Interviewer: The target is the flagellar secretion chaperone FliS from Carboxydothermus: MNNPYAQYQMQNIATAPPEKLLIMLYDGAIKFLKQGLKALDDKKYDDFSYYISRTQDIISELMVTLDMDYEISKNLYQLYDYFMYRLIHGSVKKDRQSIEEVQKHLEELREAWVQAAAVKEKSIKDEG

The starting minibinder is: MLAETDRRRRRRERARANLDAIRAAARSRPDELLGAQRPALGSAGADPESRRRRVQEYYPEAVERPVFE

Predicted starting complex, target first:
Amino acid sequence: MNNPYAQYQMQNIATAPPEKLLIMLYDGAIKFLKQGLKALDDKKYDDFSYYISRTQDIISELMVTLDMDYEISKNLYQLYDYFMYRLIHGSVKKDRQSIEEVQKHLEELREAWVQAAAVKEKSIKDEG
Amino acid sequence: MLAETDRRRRRRERARANLDAIRAAARSRPDELLGAQRPALGSAGADPESRRRRVQEYYPEAVERPVFE
């Protein structure tokens, strides 16, 4: 009934810096894509659809929460829209390559967030 | 046909360009890049319970199950 691992996980999430929480969402999307690709290889198509759908949920949240007052947000929005386009195609056609393309792009984008967050950590330290 | 293939190519090329622009922004103007996604970060960072609910929507297994290694 009580799950001590769930409590431990919630404490880590509750105390994470905002930038780390964003990176955790990206890690979740990438994990779902990897699980989806495995399910596709195993011909477990219900699981495949589930994992792709979970990835789409994360990307949709990222899209609706963009602050469009920033110029770079247009680039982010267009990229996320492309991911949705490729995921829909990959899910409907069971096309491994479409899913792998999104996974690769998400991994590259994740690295960009890690890099940006490292600069912010230095700025916070200096302010402190 | 040919128009469809050309549209797919242009979309793929545009996506690469967008990704490269974001990667460049992470190096040269990280505060602007972080600001662009700040509403999600701010909503999650506003209070710990909001962060938990956001993650629960995308990771229900992490809340209800032991952590897997």

Where does it sit?

Designer: Its first two helices cover a hydrophobic patch around target Ile72, Leu109 and Trp113, while its third lies near target Ile13 and Ile58. All structures and binding changes here are computed predictions, not observations. Mutations are the binder's, and their contact partners are the target's.

Interviewer: What do Ala15Val, Arg16Ala, Gly35Lys and Ala36Leu do?

Designer: They are predicted to impair binding. Val15 adds contact with His105 and Leu36 with Ile72, but Ala16 gives up the salt bridge to Glu108, and binder Leu33 loses Ile72. The starting design remains the template, our running best.

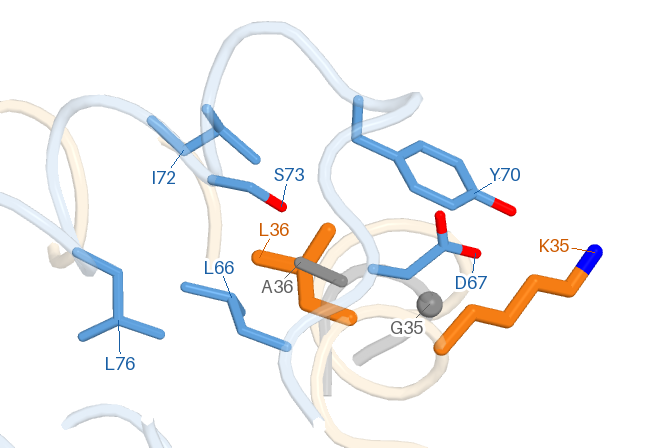
Ala36Leu and Gly35Lys near target Asp67, Tyr70 and Ile72, with old side chains gray, new ones orange and target residues blue. The close-ups each come from a single predicted structure, whose polar contacts are dashed; the text goes by what most predictions agree on, which may be fewer bonds.

Interviewer: And Asn18Asp, Arg38Ile, Leu41Tyr and Tyr58Phe?

Designer: This round is predicted to be beneficial and becomes the template. Ile38 settles against Pro18, Glu19 and Leu22, where arginine had no steady partner. Tyr41 hydrogen-bonds to Glu19, and Asp18 keeps the bonds to Asn75 and Gln78. Phe58 trades a hydrogen bond to target Glu61 for packing against Phe32 and Arg54. Better hydrophobic coverage may help, though no mutation is isolated.

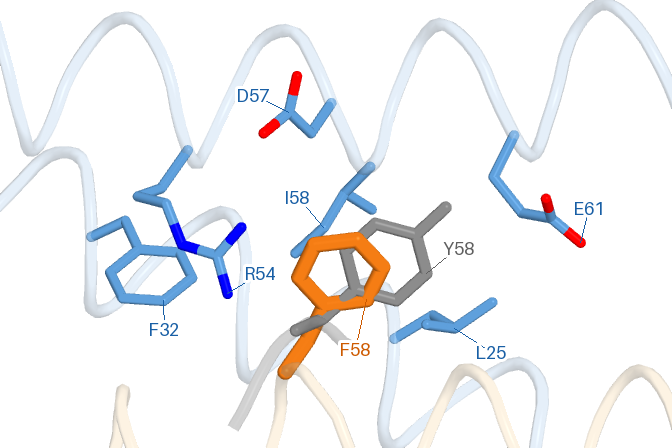
Tyr58Phe among target Phe32, Arg54, Ile58 and Glu61.

Interviewer: What about Arg12Ser, Leu19Ile, Phe58Arg and Glu61Leu?

Designer: The variant is less likely to bind, by the model. Arg58 gains a salt bridge to target Glu61 but sacrifices most of the ring's packing. Leu61 cannot keep glutamate's hydrogen bond to Tyr50 or salt bridge to target Arg54.

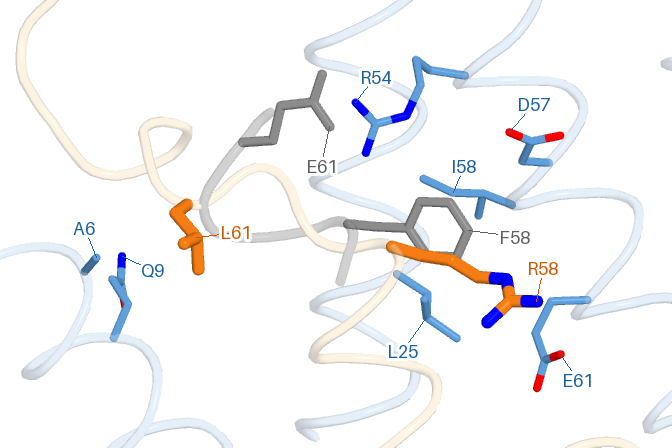
Phe58Arg and Glu61Leu near target Arg54, Ile58 and Glu61.

Interviewer: How do Arg8Gln, Pro60Gly, Glu64Ile and Val67Arg fare?

Designer: They are predicted to improve binding, and all carry forward into the template. On helix three, Ile64 lies against Ala6, Gln9 and Met10, a largely nonpolar surface that glutamate scarcely reached. Arg67 picks up Tyr50. These gains plausibly outweigh losing proline's contact with Ile13.

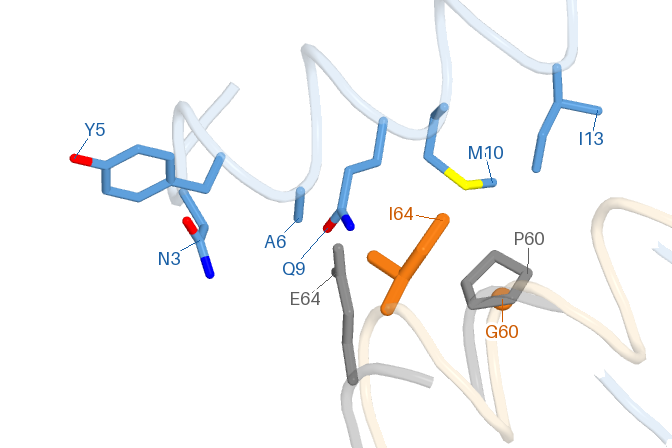
Glu64Ile and Pro60Gly near target Ala6, Gln9, Met10 and Ile13.

Interviewer: Arg11Lys, Leu19Ile, Ala36Leu and Glu61Met?

Designer: The round is predicted to be deleterious. Lys11 drops the Asp81 salt bridge, and Met61 lacks the polar links to Tyr50 and target Arg54. Leu36 again reaches Ile72 while binder Leu33 loses it, suggesting crowding.

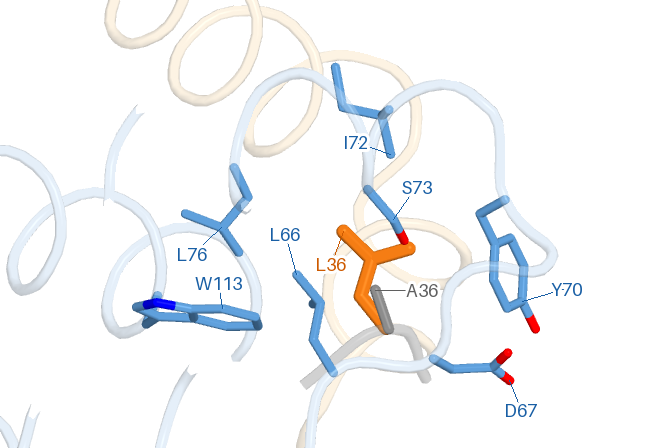
Ala36Leu beside target Tyr70, Ile72 and Ser73.

Interviewer: Take Leu19Met, Pro30Tyr, Ala36Lys and Glu61Gln.

Designer: These are predicted to destabilize the complex greatly. Met19 keeps leucine's partners, but Tyr30 leaves Ala116 and Val119, Lys36 loses the backbone bond to Asp67, and neutral Gln61 only hydrogen-bonds to target Arg54.

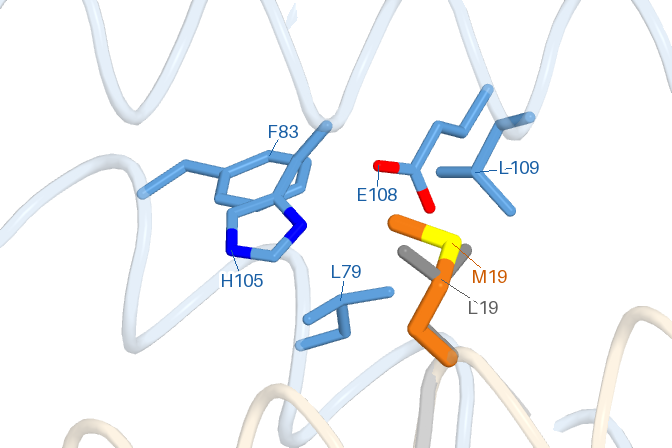
Leu19Met among target Leu79, His105, Glu108 and Leu109.

Interviewer: What follows from Leu34Glu, Arg52Asn, Ile64Asn and Phe68Leu?

Designer: Binding is predicted to be severely impaired. Glu34 pairs with Lys120 but leaves Trp113. Asn52, much shorter than arginine, loses the hydrogen bonds to the backbone of Ile13, Ala14 and Ala16. Asn64 abandons the Met10 patch.

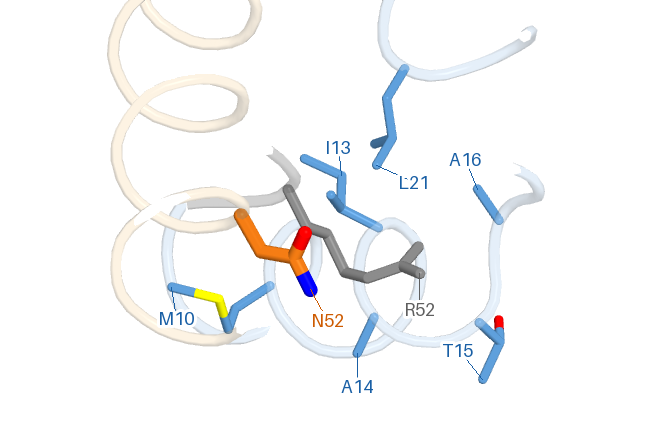
Arg52Asn near target Ile13, Ala14 and Ala16.

Interviewer: And Ile22Tyr, Leu34Tyr, Glu61Ala and Arg65Tyr?

Designer: By the model, this design is less likely to bind. The tyrosines add contacts, including a hydrogen bond from Tyr22 to Trp113, but Ala61 loses Tyr50 and target Arg54. Extra bulk apparently doesn't compensate.

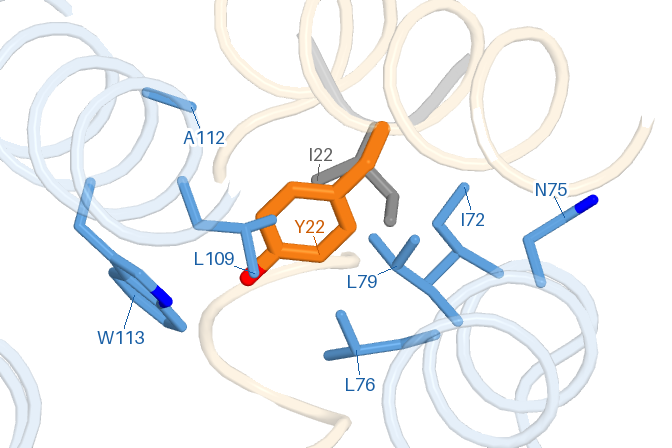
Ile22Tyr among target Ile72, Leu109 and Trp113.

Interviewer: What about Arg11Met, Arg12Lys, Leu19Thr and Arg67Gln?

Designer: They are predicted to be neutral, so the template stays. Met11 still lies against Tyr82 and Tyr85 without the salt bridge. Thr19 loses Leu79 but hydrogen-bonds to His105, perhaps an even exchange.

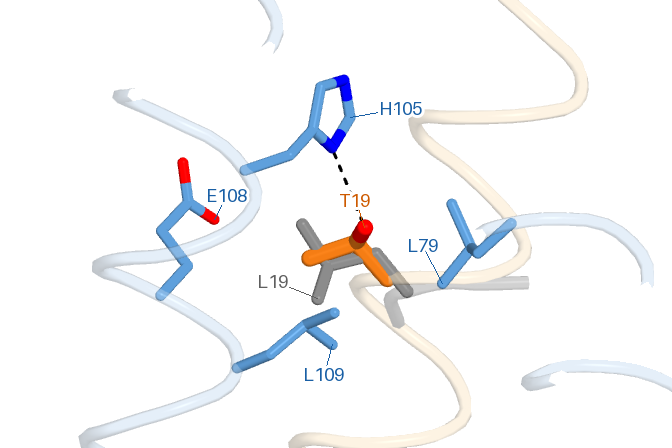
Leu19Thr near target Leu79, His105 and Leu109.

Interviewer: Tyr41His, Arg65Leu, Phe68Ser and Glu69Gln?

Designer: Predicted binding is about the same, and the template holds. His41 loses Pro18 and Glu19, Ser68 loses Asp47 and Tyr51, and Leu65 gains Ala6. The contacts don't explain why these loop losses cost so little.

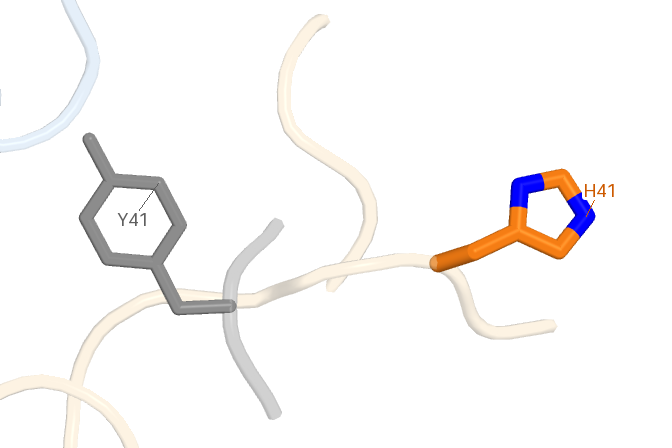
Tyr41His, with the old binder laid onto the new pose and no target residue close enough to draw.

Interviewer: How about Arg11His, Leu19Tyr, Glu61Asn and Arg67Met?

Designer: The model predicts a destabilized complex. Tyr19 loses Leu79 and His105, Asn61 and Met67 have no steady partners, and salt bridges to target Asp81, Glu108 and Arg54 disappear.

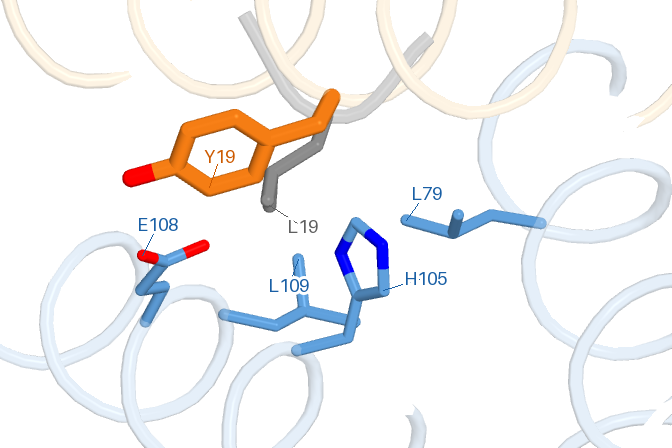
Leu19Tyr near target Leu79, His105 and Glu108.

Interviewer: And Ile22Leu, Gln56Arg, Glu57Asp and Phe68Leu?

Designer: This round is predicted to be neutral and isn't carried forward. Leu22, similar in size and character, keeps Ile72, Asn75, Leu76 and Leu109. Asp57 preserves the salt bridge to target Arg54. Losing the ring at binder position 68 again seems tolerable.

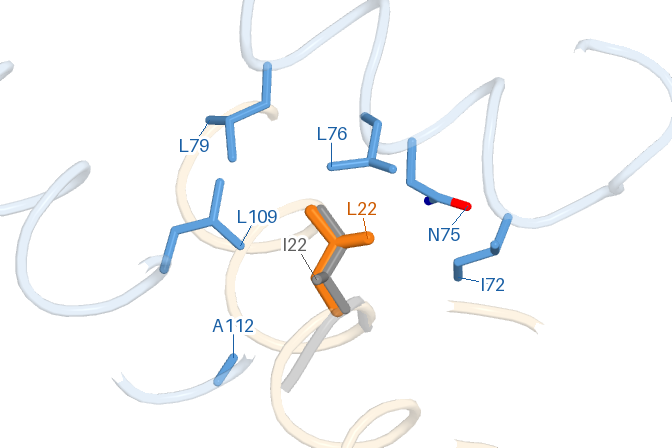
Ile22Leu among target Ile72, Leu76 and Leu109.

Interviewer: What happens with Gln37Arg, Ile38Gln, Ala44Gly and Ala62Ser?

Designer: They are predicted to be strongly deleterious. Gln37, on helix two, tucks among Leu22, Leu66 and Trp113 and hydrogen-bonds to Thr65, Tyr80 and the Leu62 backbone. Arginine loses those bonds, probably fitting poorly, and polar Gln38 leaves Pro18 and Leu22.

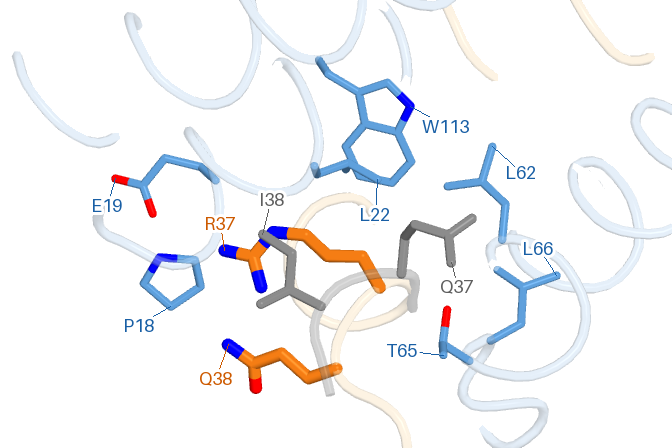
Gln37Arg and Ile38Gln near target Pro18, Leu22, Thr65 and Trp113.

Interviewer: Ala26Val, Pro39Val, Arg54Gly and Ala62Glu?

Designer: That variant is far less likely to bind, by the model. Val26 adds Gln115, but Gly54 removes the salt bridge to target Glu61. Glu62 loses alanine's seat against Gly28, Lys31 and Phe32, which may be too tight for it.

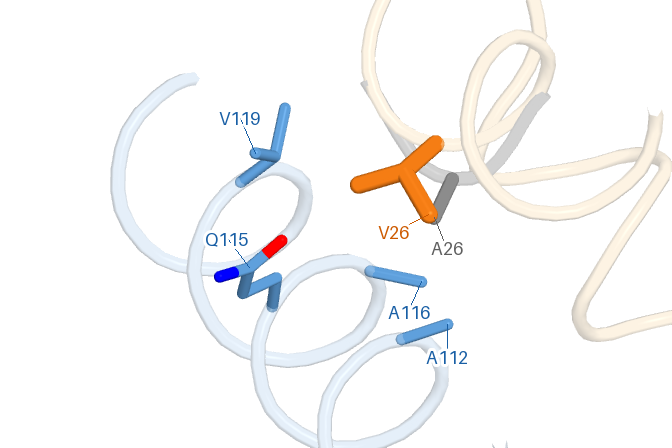
Ala26Val beside target Ala112, Gln115 and Ala116.

Interviewer: Consider Ala36Pro, Gln37Asn, Arg51Glu and Val55Ile.

Designer: They are predicted to impair binding sharply. Pro36 keeps alanine's contacts, but Asn37, a carbon shorter than glutamine, misses its hydrogen bonds. Glu51 and Ile55 both come away from the surface around Leu21 and Leu25.

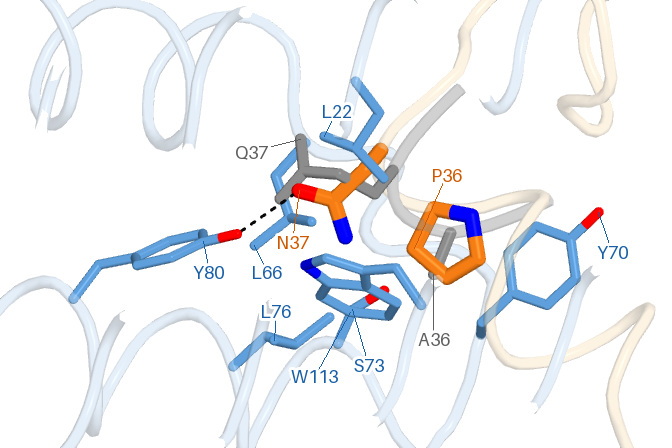
Gln37Asn and Ala36Pro near target Leu22, Tyr70, Tyr80 and Trp113.

Interviewer: What of Arg11Val, Ile22Lys, Leu33Val and Ala62Asp?

Designer: A large destabilization of the complex is predicted. Lys22 brings charge into the hydrophobic patch and loses Leu109, the shorter Val33 misses Ile72, and Asp62 leaves Gly28 and Lys31.

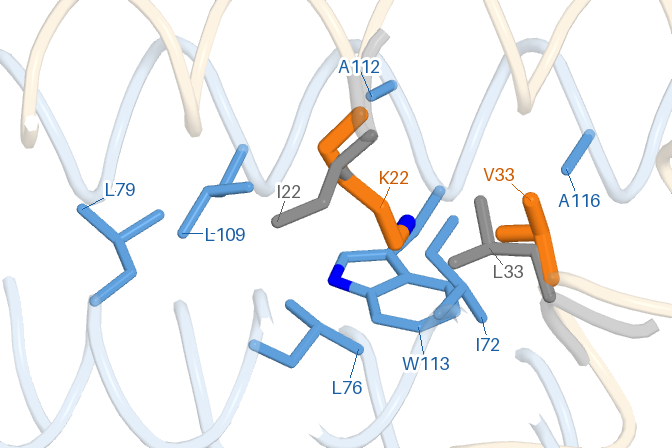
Ile22Lys and Leu33Val near target Ile72, Leu109 and Trp113.

Interviewer: And Leu33Pro, Gly35Val, Ile38Arg and Val55Ser?

Designer: These are predicted to be highly deleterious. Pro33 loses Ile72, Arg38 sits near the like-charged Lys120, and Ser55 gives up valine's packing against Ile13, Met24 and Leu25.

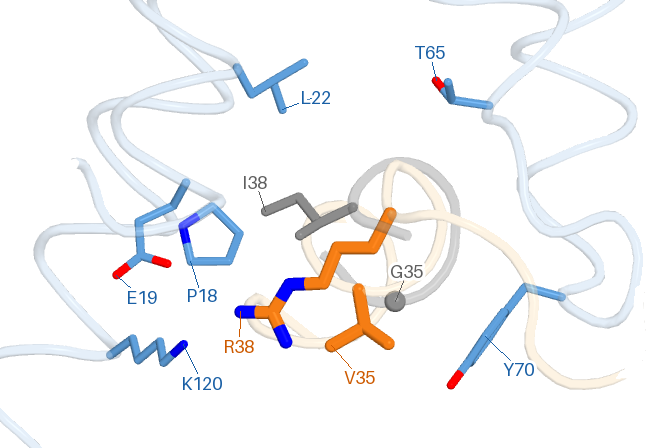
Ile38Arg and Gly35Val near target Pro18, Tyr70 and Lys120.

Interviewer: How do Ala15Gln, Leu33Lys, Gly42Tyr and Ala62Gly fare?

Designer: By the model, the design is much less likely to bind. Its placement is too uncertain to read contacts from. Charge replacing the leucine against Ile72 and Trp113 is one possible cause.

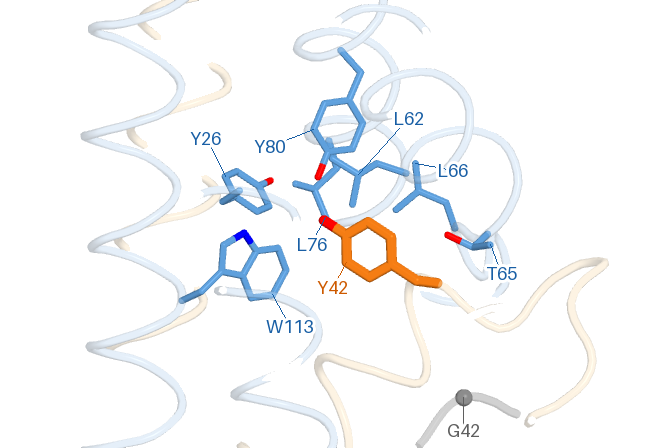
Gly42Tyr, with the variant laid onto the earlier design's pose, near target Thr65, Leu66 and Tyr80.

Interviewer: Which design comes out best?

Designer: The template from round four, which is predicted to bind far better than the start and has a confidently modelled interface. It carries Arg8Gln, Asn18Asp, Arg38Ile, Leu41Tyr, Tyr58Phe, Pro60Gly, Glu64Ile and Val67Arg: MLAETDRQRRRRERARADLDAIRAAARSRPDELLGAQIPAYGSAGADPESRRRRVQEFYGEAVIRPRFE

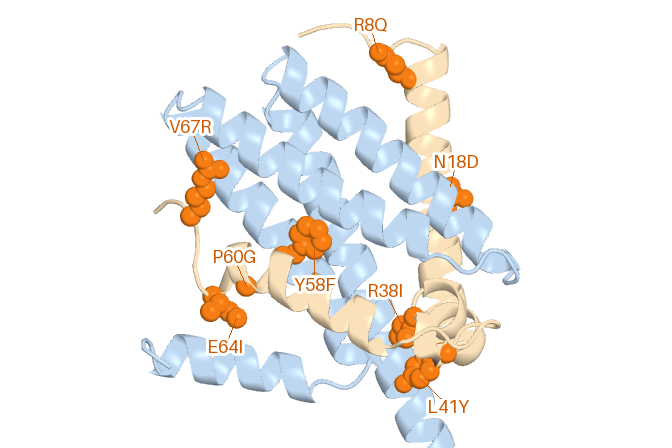
The final complex, target pale blue and binder pale orange, with side chains that differ from the start as orange spheres.

Interviewer: So what does this target want?

Designer: Mutations came in groups, so individual roles are inferred. The predictions favor hydrophobic side chains at binder positions 22, 33 and 34 over the target's Ile72 and Trp113 patch, with Ile38, Val55, Phe58 and Ile64 covering further nonpolar surface. They favor alanine at binder positions 36 and 62, Gln37 for its pocket hydrogen bonds, Arg52 for the target backbone, and binder Glu61 facing target Tyr50 and Arg54. Binder positions 11, 19, 41 and 68 tolerate some change. The predictions disfavor putting charge into the hydrophobic patches, crowding the alanine sites, and replacing binder Gln37 or Glu61.